Researcher: The target is the J domain of putative J domain-containing protein R445 from Acanthamoeba polyphaga mimivirus.

Target sequence: DLYKILGLTNDVCKESDCDERIRKAYARKAKKYHPDKYPGKKDIVEIFELITMAYDVLKDEKQRNEYNQRL

Starting nanobody, numbered sequentially: QVQLVESGGGLVQAGGSLRLSCAASGFTDDDPFTAWYRQAPGKQRELVAAINSEHFAMYADFVKGRFTISRGNAKNTVYLQMNSLSVEDTAVYYCATFGLDEDGDILTYWGQGTQVTVSS

Predicted starting complex, target first:
């Protein structure tokens, strides 16, 4: 679940500040797994890519709606 | 314990097709993402495609339209159907699974890799 990757529940967009909550969740995860802070950490690059991919889908209302229909 | 086993690699002529399989076992309860990565000699490992338990598939821009990722229903097996292969697709292909621990931290698990060689 893309929401779980960002540390969210899939009902986050039932509230008026959905876009802001998604952006803040991405910022927290990106800071935690940023390759520049952990250059020797195994798999940090791949984890960062996963987090970014989840955000790219959920930040765009059209792609987010398409994903939500599969839930 | 999570275990990933890749199969299906081999030698294929350009324009041909291969189907890779990744059999996964040992997951606890989460909605894991499974992804295929590839690494050619001298290059960085790069994402090819990913799929979650809801069958939502995502692809790197360079493979969209040629490769299809899918998930088997009962076997926890993920497939990568690769069509229209070219020499540039030559690499070791790895499957990886991204789980979540109890605190929501992302855990990664990797297979050993399977070689795909495309001859011209």
């Amino acid at each position: 679940d893309l929401y779980k990757i960002l540390g969210l529940t899939n009902d986050v967009c039932k509230e008026s500040d959905c876009d802001e909550r998604i952006r803040k969740a991405y910022a927290r995860k990106a800071k935690k797994y940023h390759p520049d802070k952990y250059p020797g950490k195994k798999d940090i690059v791949e984890i960062f890519e996963l987090i970014t991919m989840a955000y790219d889908v959920l930040k765009d209302e059209k792609q987010r709606n398409e994903y939500n229909q599969r839930l | 314990q999570v275990q990933l086993v890749e199969s299906g690699g081999g030698l294929v002529q350009a324009g041909g097709s291969l189907r890779l399989s990744c059999a996964a076992s040992g997951f606890t309860d989460d909605d894991p993402f499974t992804a295929w990565y590839r690494q050619a000699p001298g290059k960085q490992r790069e994402l090819v495609a990913a799929i979650n338990s809801e069958h939502f598939a995502m692809y790197a821009d360079f493979v969209k339209g040629r490769f299809t990722i899918s998930r088997g229903n009962a076997k926890n097996t993920v497939y990568l159907q690769m069509n229209s292969l070219s020499v540039e697709d030559t690499a070791v292909y790895y499957c990886a699974t991204f789980g979540l621990d109890e605190d929501g931290d992302i855990l990664t698990y990797w297979g050993q890799g399977t070689q795909v060689t495309v001859s011209s």

Modeller: All structures here, and each mutation's effect on binding, are computed rather than measured.

Researcher: What does Asn52Asp in the binder's CDR2 do?

Modeller: The variant is expected to be a stronger binder and becomes the template for the next trial. Either side chain hydrogen-bonds to target Tyr67, so that contact doesn't explain the gain. A new salt bridge between binder Asp31 and target Lys4 may contribute.

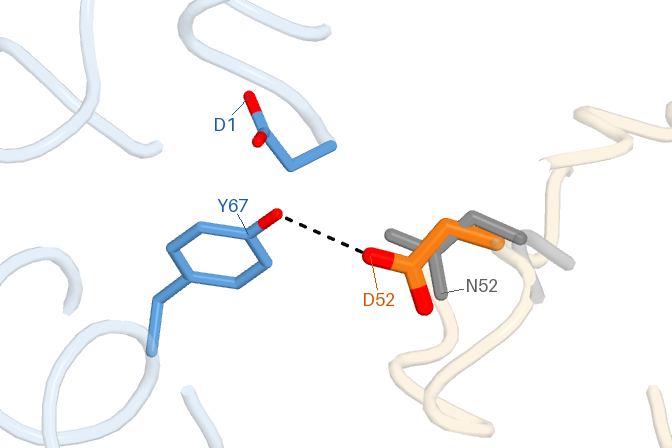
Asn52Asp, with the old side chain gray, the new one orange, and target Asp1 and Tyr67 blue. Here and below, any dashes link polar atoms that lie close in one sampled model; the text follows the consensus of the predictions, so the two can differ.

Researcher: How about Glu102Ser with Asp105Asn in CDR3?

Modeller: A much weaker binder is expected. In the template, Glu102 has no lasting contact, while Asp105 forms a salt bridge with target Lys32. Losing that charge may matter, but the variant cannot be placed reliably on the target.

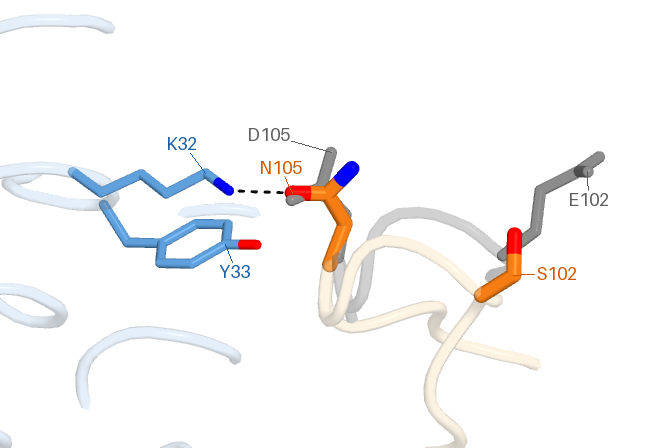
Asp105Asn and Glu102Ser with target Lys32 and Tyr33.

Researcher: And Ala50Trp and Asp52Trp in CDR2, with Thr108Asn in CDR3?

Modeller: That design is predicted to be a weaker binder. Its Trp50 rests against target Leu50 and Met53, which alanine only grazes. However, Trp52 trades the hydrogen bond to target Tyr67 for nonpolar contacts, and Asn108 loses target Ile47. Either loss could outweigh the added packing.

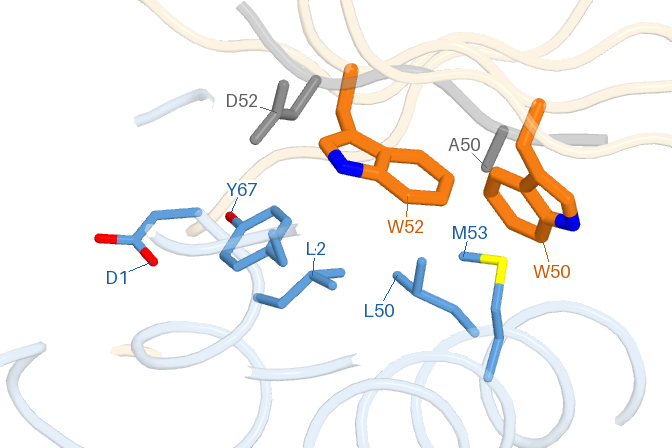
Asp52Trp and Ala50Trp with target Leu2, Leu50, Met53 and Tyr67.

Researcher: What of Asp31Lys, Tyr59Leu and Gly104Tyr, one in each CDR?

Modeller: Expect a weaker binder. Lys31 loses aspartate's contacts with target Asp1 and Lys4, plausibly because the lysines repel. Leu59 gives up a faint contact with target Met53, while Tyr104 gains a backbone hydrogen bond to target Lys29. No mutation can be blamed individually.

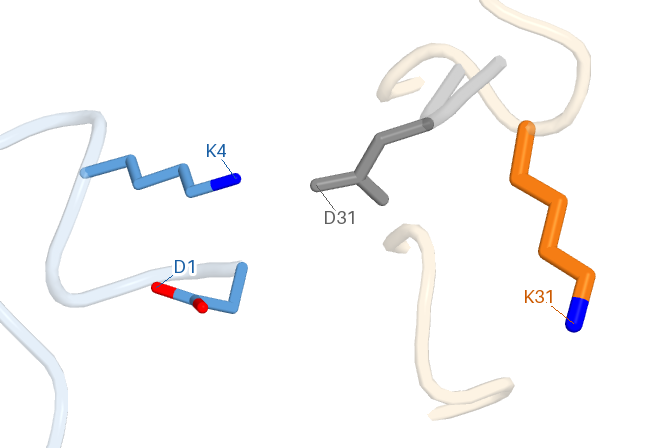
Asp31Lys with target Asp1 and Lys4.

Researcher: What happens with Ala50Leu and Tyr59Asp in CDR2?

Modeller: The prediction is a much weaker binder. Both original residues brush target Met53, and Ala50 also skims target Leu50. Bulk or charge may be awkward beside this hydrophobic patch, though there is no dependable model of the complex to check.

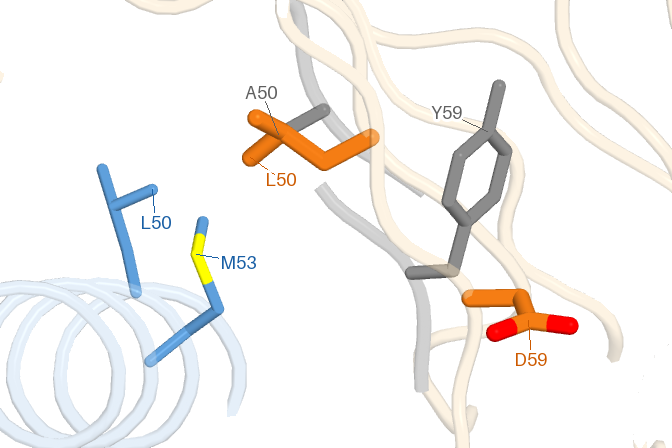
Ala50Leu and Tyr59Asp with target Leu50 and Met53.

Researcher: And Phe33Thr in CDR1, Glu54Tyr in CDR2 and Thr108Leu in CDR3?

Modeller: This is expected to be a much stronger binder, and all three enter the template. Where glutamate hardly reaches target Arg70, Tyr54 lies against target Asp1, Arg70 and Leu71. Leu108 gives up a hydrogen bond to target Asp43 and sits against target Glu46 and Ile47. The smaller Thr33 keeps target Ile5 but leaves Leu2 and Leu50, and binder Asp52 and Ser53 now hydrogen-bond to target Asp1's backbone. A closer CDR2 fit may explain the joint gain.

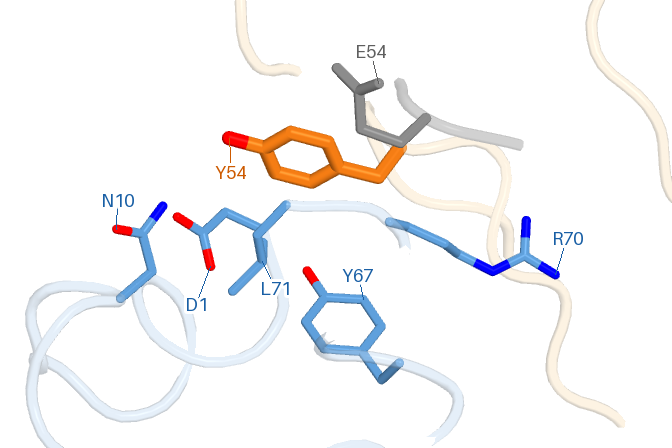
Glu54Tyr with target Asp1, Arg70 and Leu71.

Researcher: What about His55Gly in CDR2 with Glu102Ser?

Modeller: Predicted binding stays about the same, and the template is kept. Gly55 loses histidine's backbone hydrogen bond to target Arg70, and position 102 has no stable contact either way. Neither side chain seems essential.

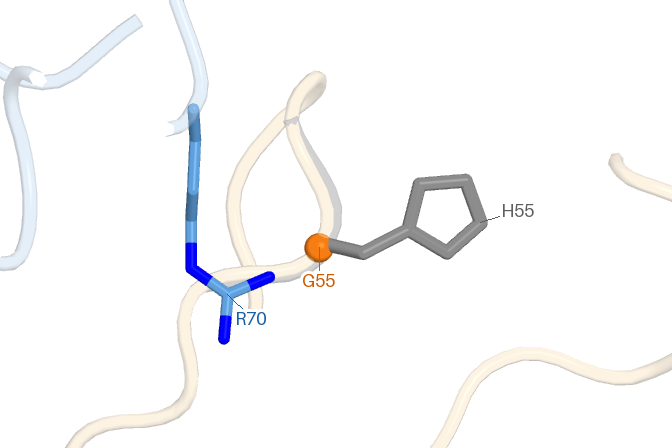
His55Gly with target Arg70.

Researcher: How do Ser53Asn in CDR2 and Ile106Thr in CDR3 fare?

Modeller: Together they are expected to give a stronger binder, and both join the template. Asn53 retains the bond to target Asp1's backbone. Thr106 keeps its backbone hydrogen bond to target Tyr33 and its contact with target Ile47, but leaves Ile51. Binder framework residues Gln44 and Leu47 gain contacts with target Val45 and Leu50, respectively, so the nanobody may settle differently.

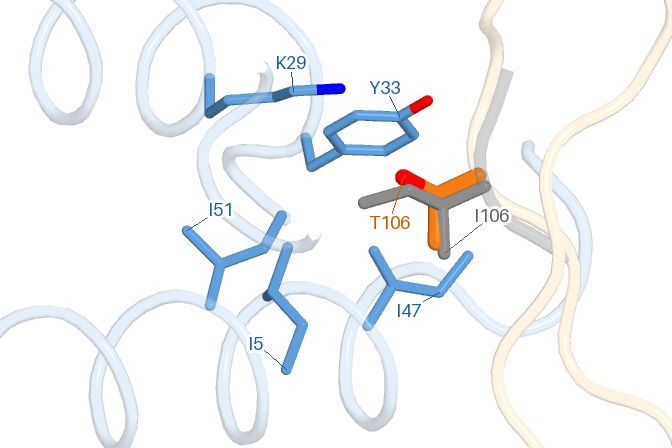
Ile106Thr with target Tyr33, Ile47 and Ile51.

Researcher: And Phe56Gly in CDR2 with Leu108Ala?

Modeller: A much weaker binder is predicted. The Phe56 ring nestles among target Leu2, Val57, Tyr67 and Arg70, a space glycine cannot fill. Ala108 touches target Asp43 instead of Glu46 and Ile47, and CDR2 loses its bonds to target Asp1 and Asn10. Reduced hydrophobic burial is a likely cause.

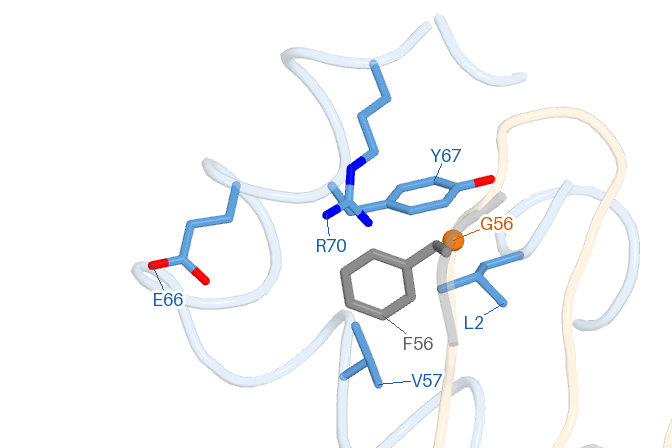
Phe56Gly with target Leu2, Val57, Tyr67 and Arg70.

Researcher: What does Tyr54Phe do alone?

Modeller: It is expected to be a comparable binder, so the template keeps tyrosine. The hydrogen bond to target Asn10 goes, but the ring still meets target Asp1, Arg70 and Leu71. The hydroxyl appears dispensable.

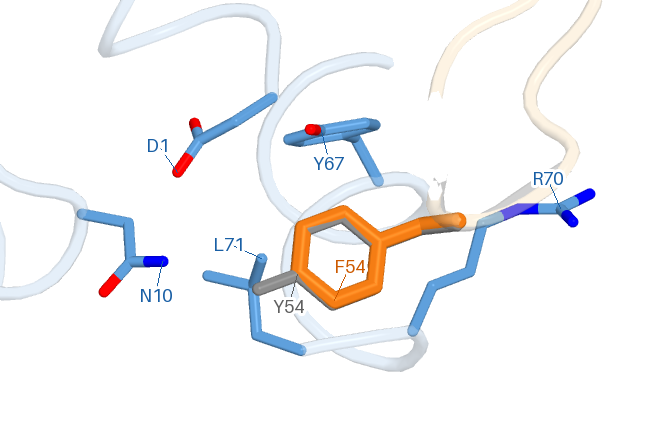
Tyr54Phe with target Asp1, Asn10, Arg70 and Leu71.

Researcher: What about Asp52Gly with Gly104Asn?

Modeller: That pair is expected to make a much weaker binder. Gly52 loses the hydrogen bonds to target Asp1 and Tyr67, and binder Asn53 and Tyr54 also let go of target Asp1. Position 104 only grazes target Lys29 before and after, making Asp52Gly the likelier cause.

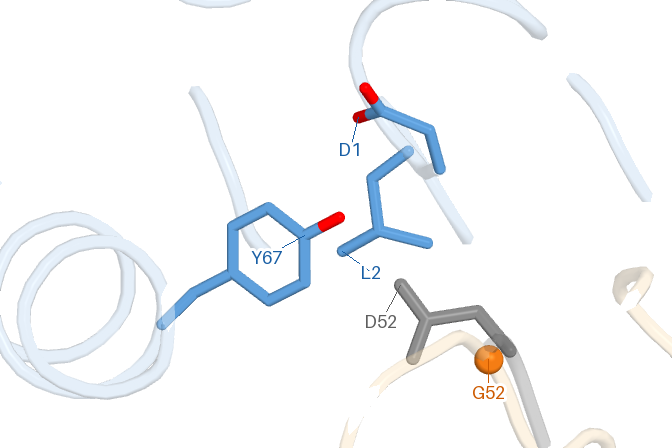
Asp52Gly with target Asp1, Leu2 and Tyr67.

Researcher: And Thr33Ser, Asp52Gly and Leu108Ile together?

Modeller: The expectation is a much weaker binder. Ser33 exchanges target Ile5 for a bond to target Asp1's backbone, and Ile108 keeps leucine's partners while adding target Asp43. Gly52 again loses its contacts and binder Tyr54 loosens, suggesting that aspartate anchors the loop.

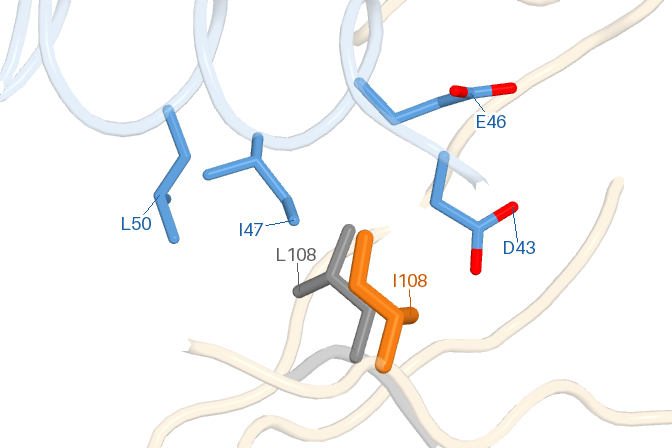
Leu108Ile with target Asp43, Glu46 and Ile47.

Researcher: How does the trial of Tyr59Phe and Gly104Pro turn out?

Modeller: It is predicted to be a weaker binder. Position 59 still just brushes target Met53. Pro104 presses against target Lys32 and Tyr33, while binder Asp105 loses its salt bridge and Thr106 its backbone hydrogen bond to those same residues. Rigid proline may distort CDR3.

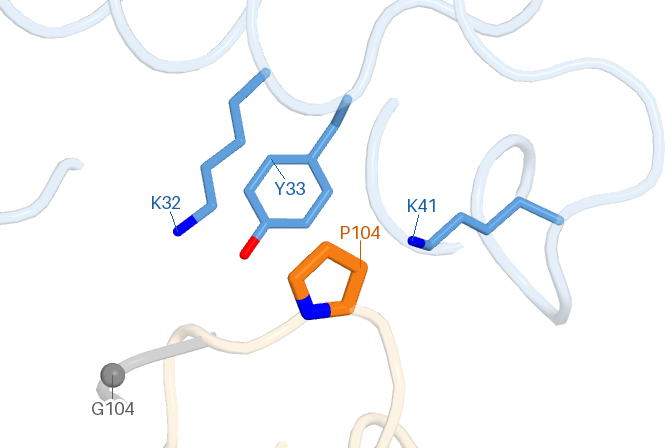
Gly104Pro with target Lys32, Tyr33 and Lys41, the old binder laid onto the new pose.

Researcher: What of Asn53Ser, Asp105Asn and Thr106Ile?

Modeller: A weaker binder is expected. Ser53 holds the bond to target Asp1, but Asn105 reduces the salt bridge with target Lys32 to a hydrogen bond. Ile106 reaches target Ile51, and the framework contacts with target Val45 and Leu50 disappear. Both charge and seating may contribute.

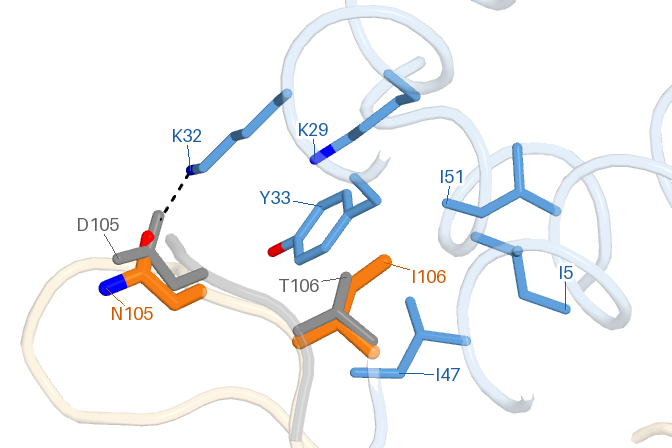
Thr106Ile and Asp105Asn with target Lys32, Tyr33, Ile47 and Ile51.

Researcher: And Thr106Leu by itself?

Modeller: Leucine is predicted to give a weaker binder. It keeps threonine's contacts and adds target Ile51, while binder Phe98 loses target Lys4. The site seems to prefer a smaller, more polar residue despite its hydrophobic neighbours.

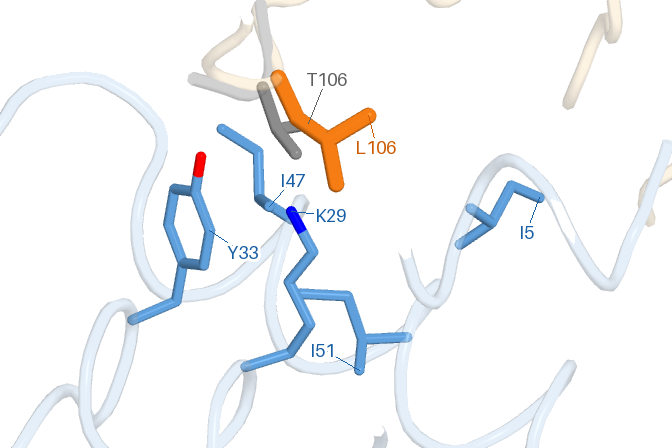
Thr106Leu with target Tyr33, Ile47 and Ile51.

Researcher: What about Asp105Asn and Thr106Ile, with Asn53 left in place?

Modeller: This variant is expected to be a weaker binder than the template. Ile106 touches the same residues as threonine, while Asn105 offers target Lys32 a hydrogen bond without an opposite charge. That points to the salt bridge, although the trial doesn't isolate it.

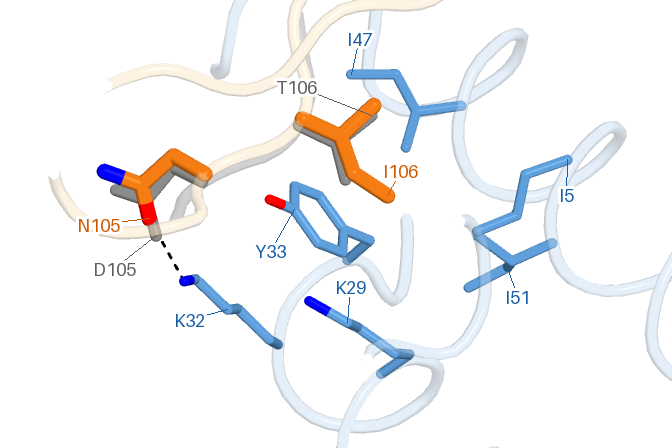
Thr106Ile and Asp105Asn with target Lys32, Tyr33 and Ile47.

Researcher: And Asp29Thr in CDR1 with Asn53Ser and Tyr54His?

Modeller: The prediction is a weaker binder. Thr29 loses a salt bridge to target Lys4, His54 loses target Arg70 and Asn10, and Ser53 keeps its bond to target Asp1. The losses at either 29 or 54 could be responsible.

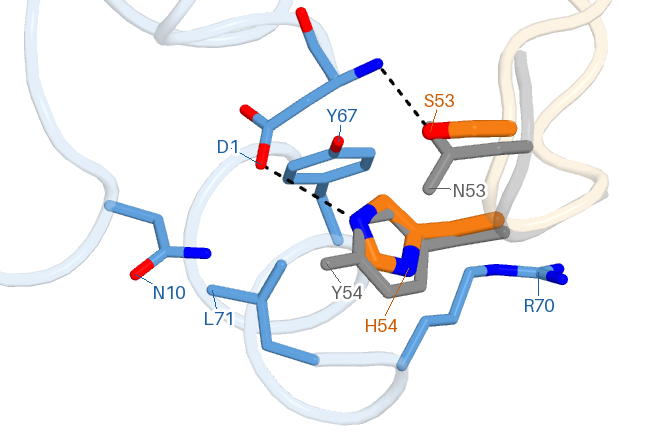
Tyr54His and Asn53Ser with target Asp1, Asn10, Arg70 and Leu71.

Researcher: Which design ranks highest overall?

Modeller: The template carrying Phe33Thr, Asn52Asp, Ser53Asn, Glu54Tyr, Ile106Thr and Thr108Leu, which is expected to be a much stronger binder than the start and has a confidently modelled interface.

Its sequence: QVQLVESGGGLVQAGGSLRLSCAASGFTDDDPTTAWYRQAPGKQRELVAAIDNYHFAMYADFVKGRFTISRGNAKNTVYLQMNSLSVEDTAVYYCATFGLDEDGDTLLYWGQGTQVTVSS

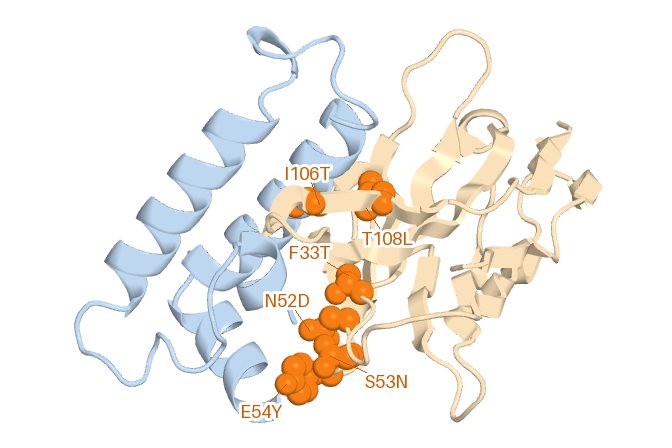
The final complex, with the target pale blue, the binder pale orange and side chains that differ from the start as orange spheres.

Researcher: What does this target want from a binder?

Modeller: In CDR2, the predictions favor Asp52 bonding to target Asp1 and Tyr67, tyrosine or phenylalanine at 54 against target Arg70 and Leu71, and Phe56 filling the space beside target Leu2 and Val57. In CDR3 they favor flexible Gly104, compact Thr106 beside target Tyr33, and nonpolar Leu108 against target Ile47. Binder aspartates at 29 and 105 complement target Lys4 and Lys32.

They disfavor glycine or tryptophan at 52, larger hydrophobic residues at 106, proline at 104, trimming 56 and 108, bulk at 50, and removing the charges that face those lysines. Only positions 52, 54 and 106 have single-mutation evidence, so the other preferences are inferred from combinations.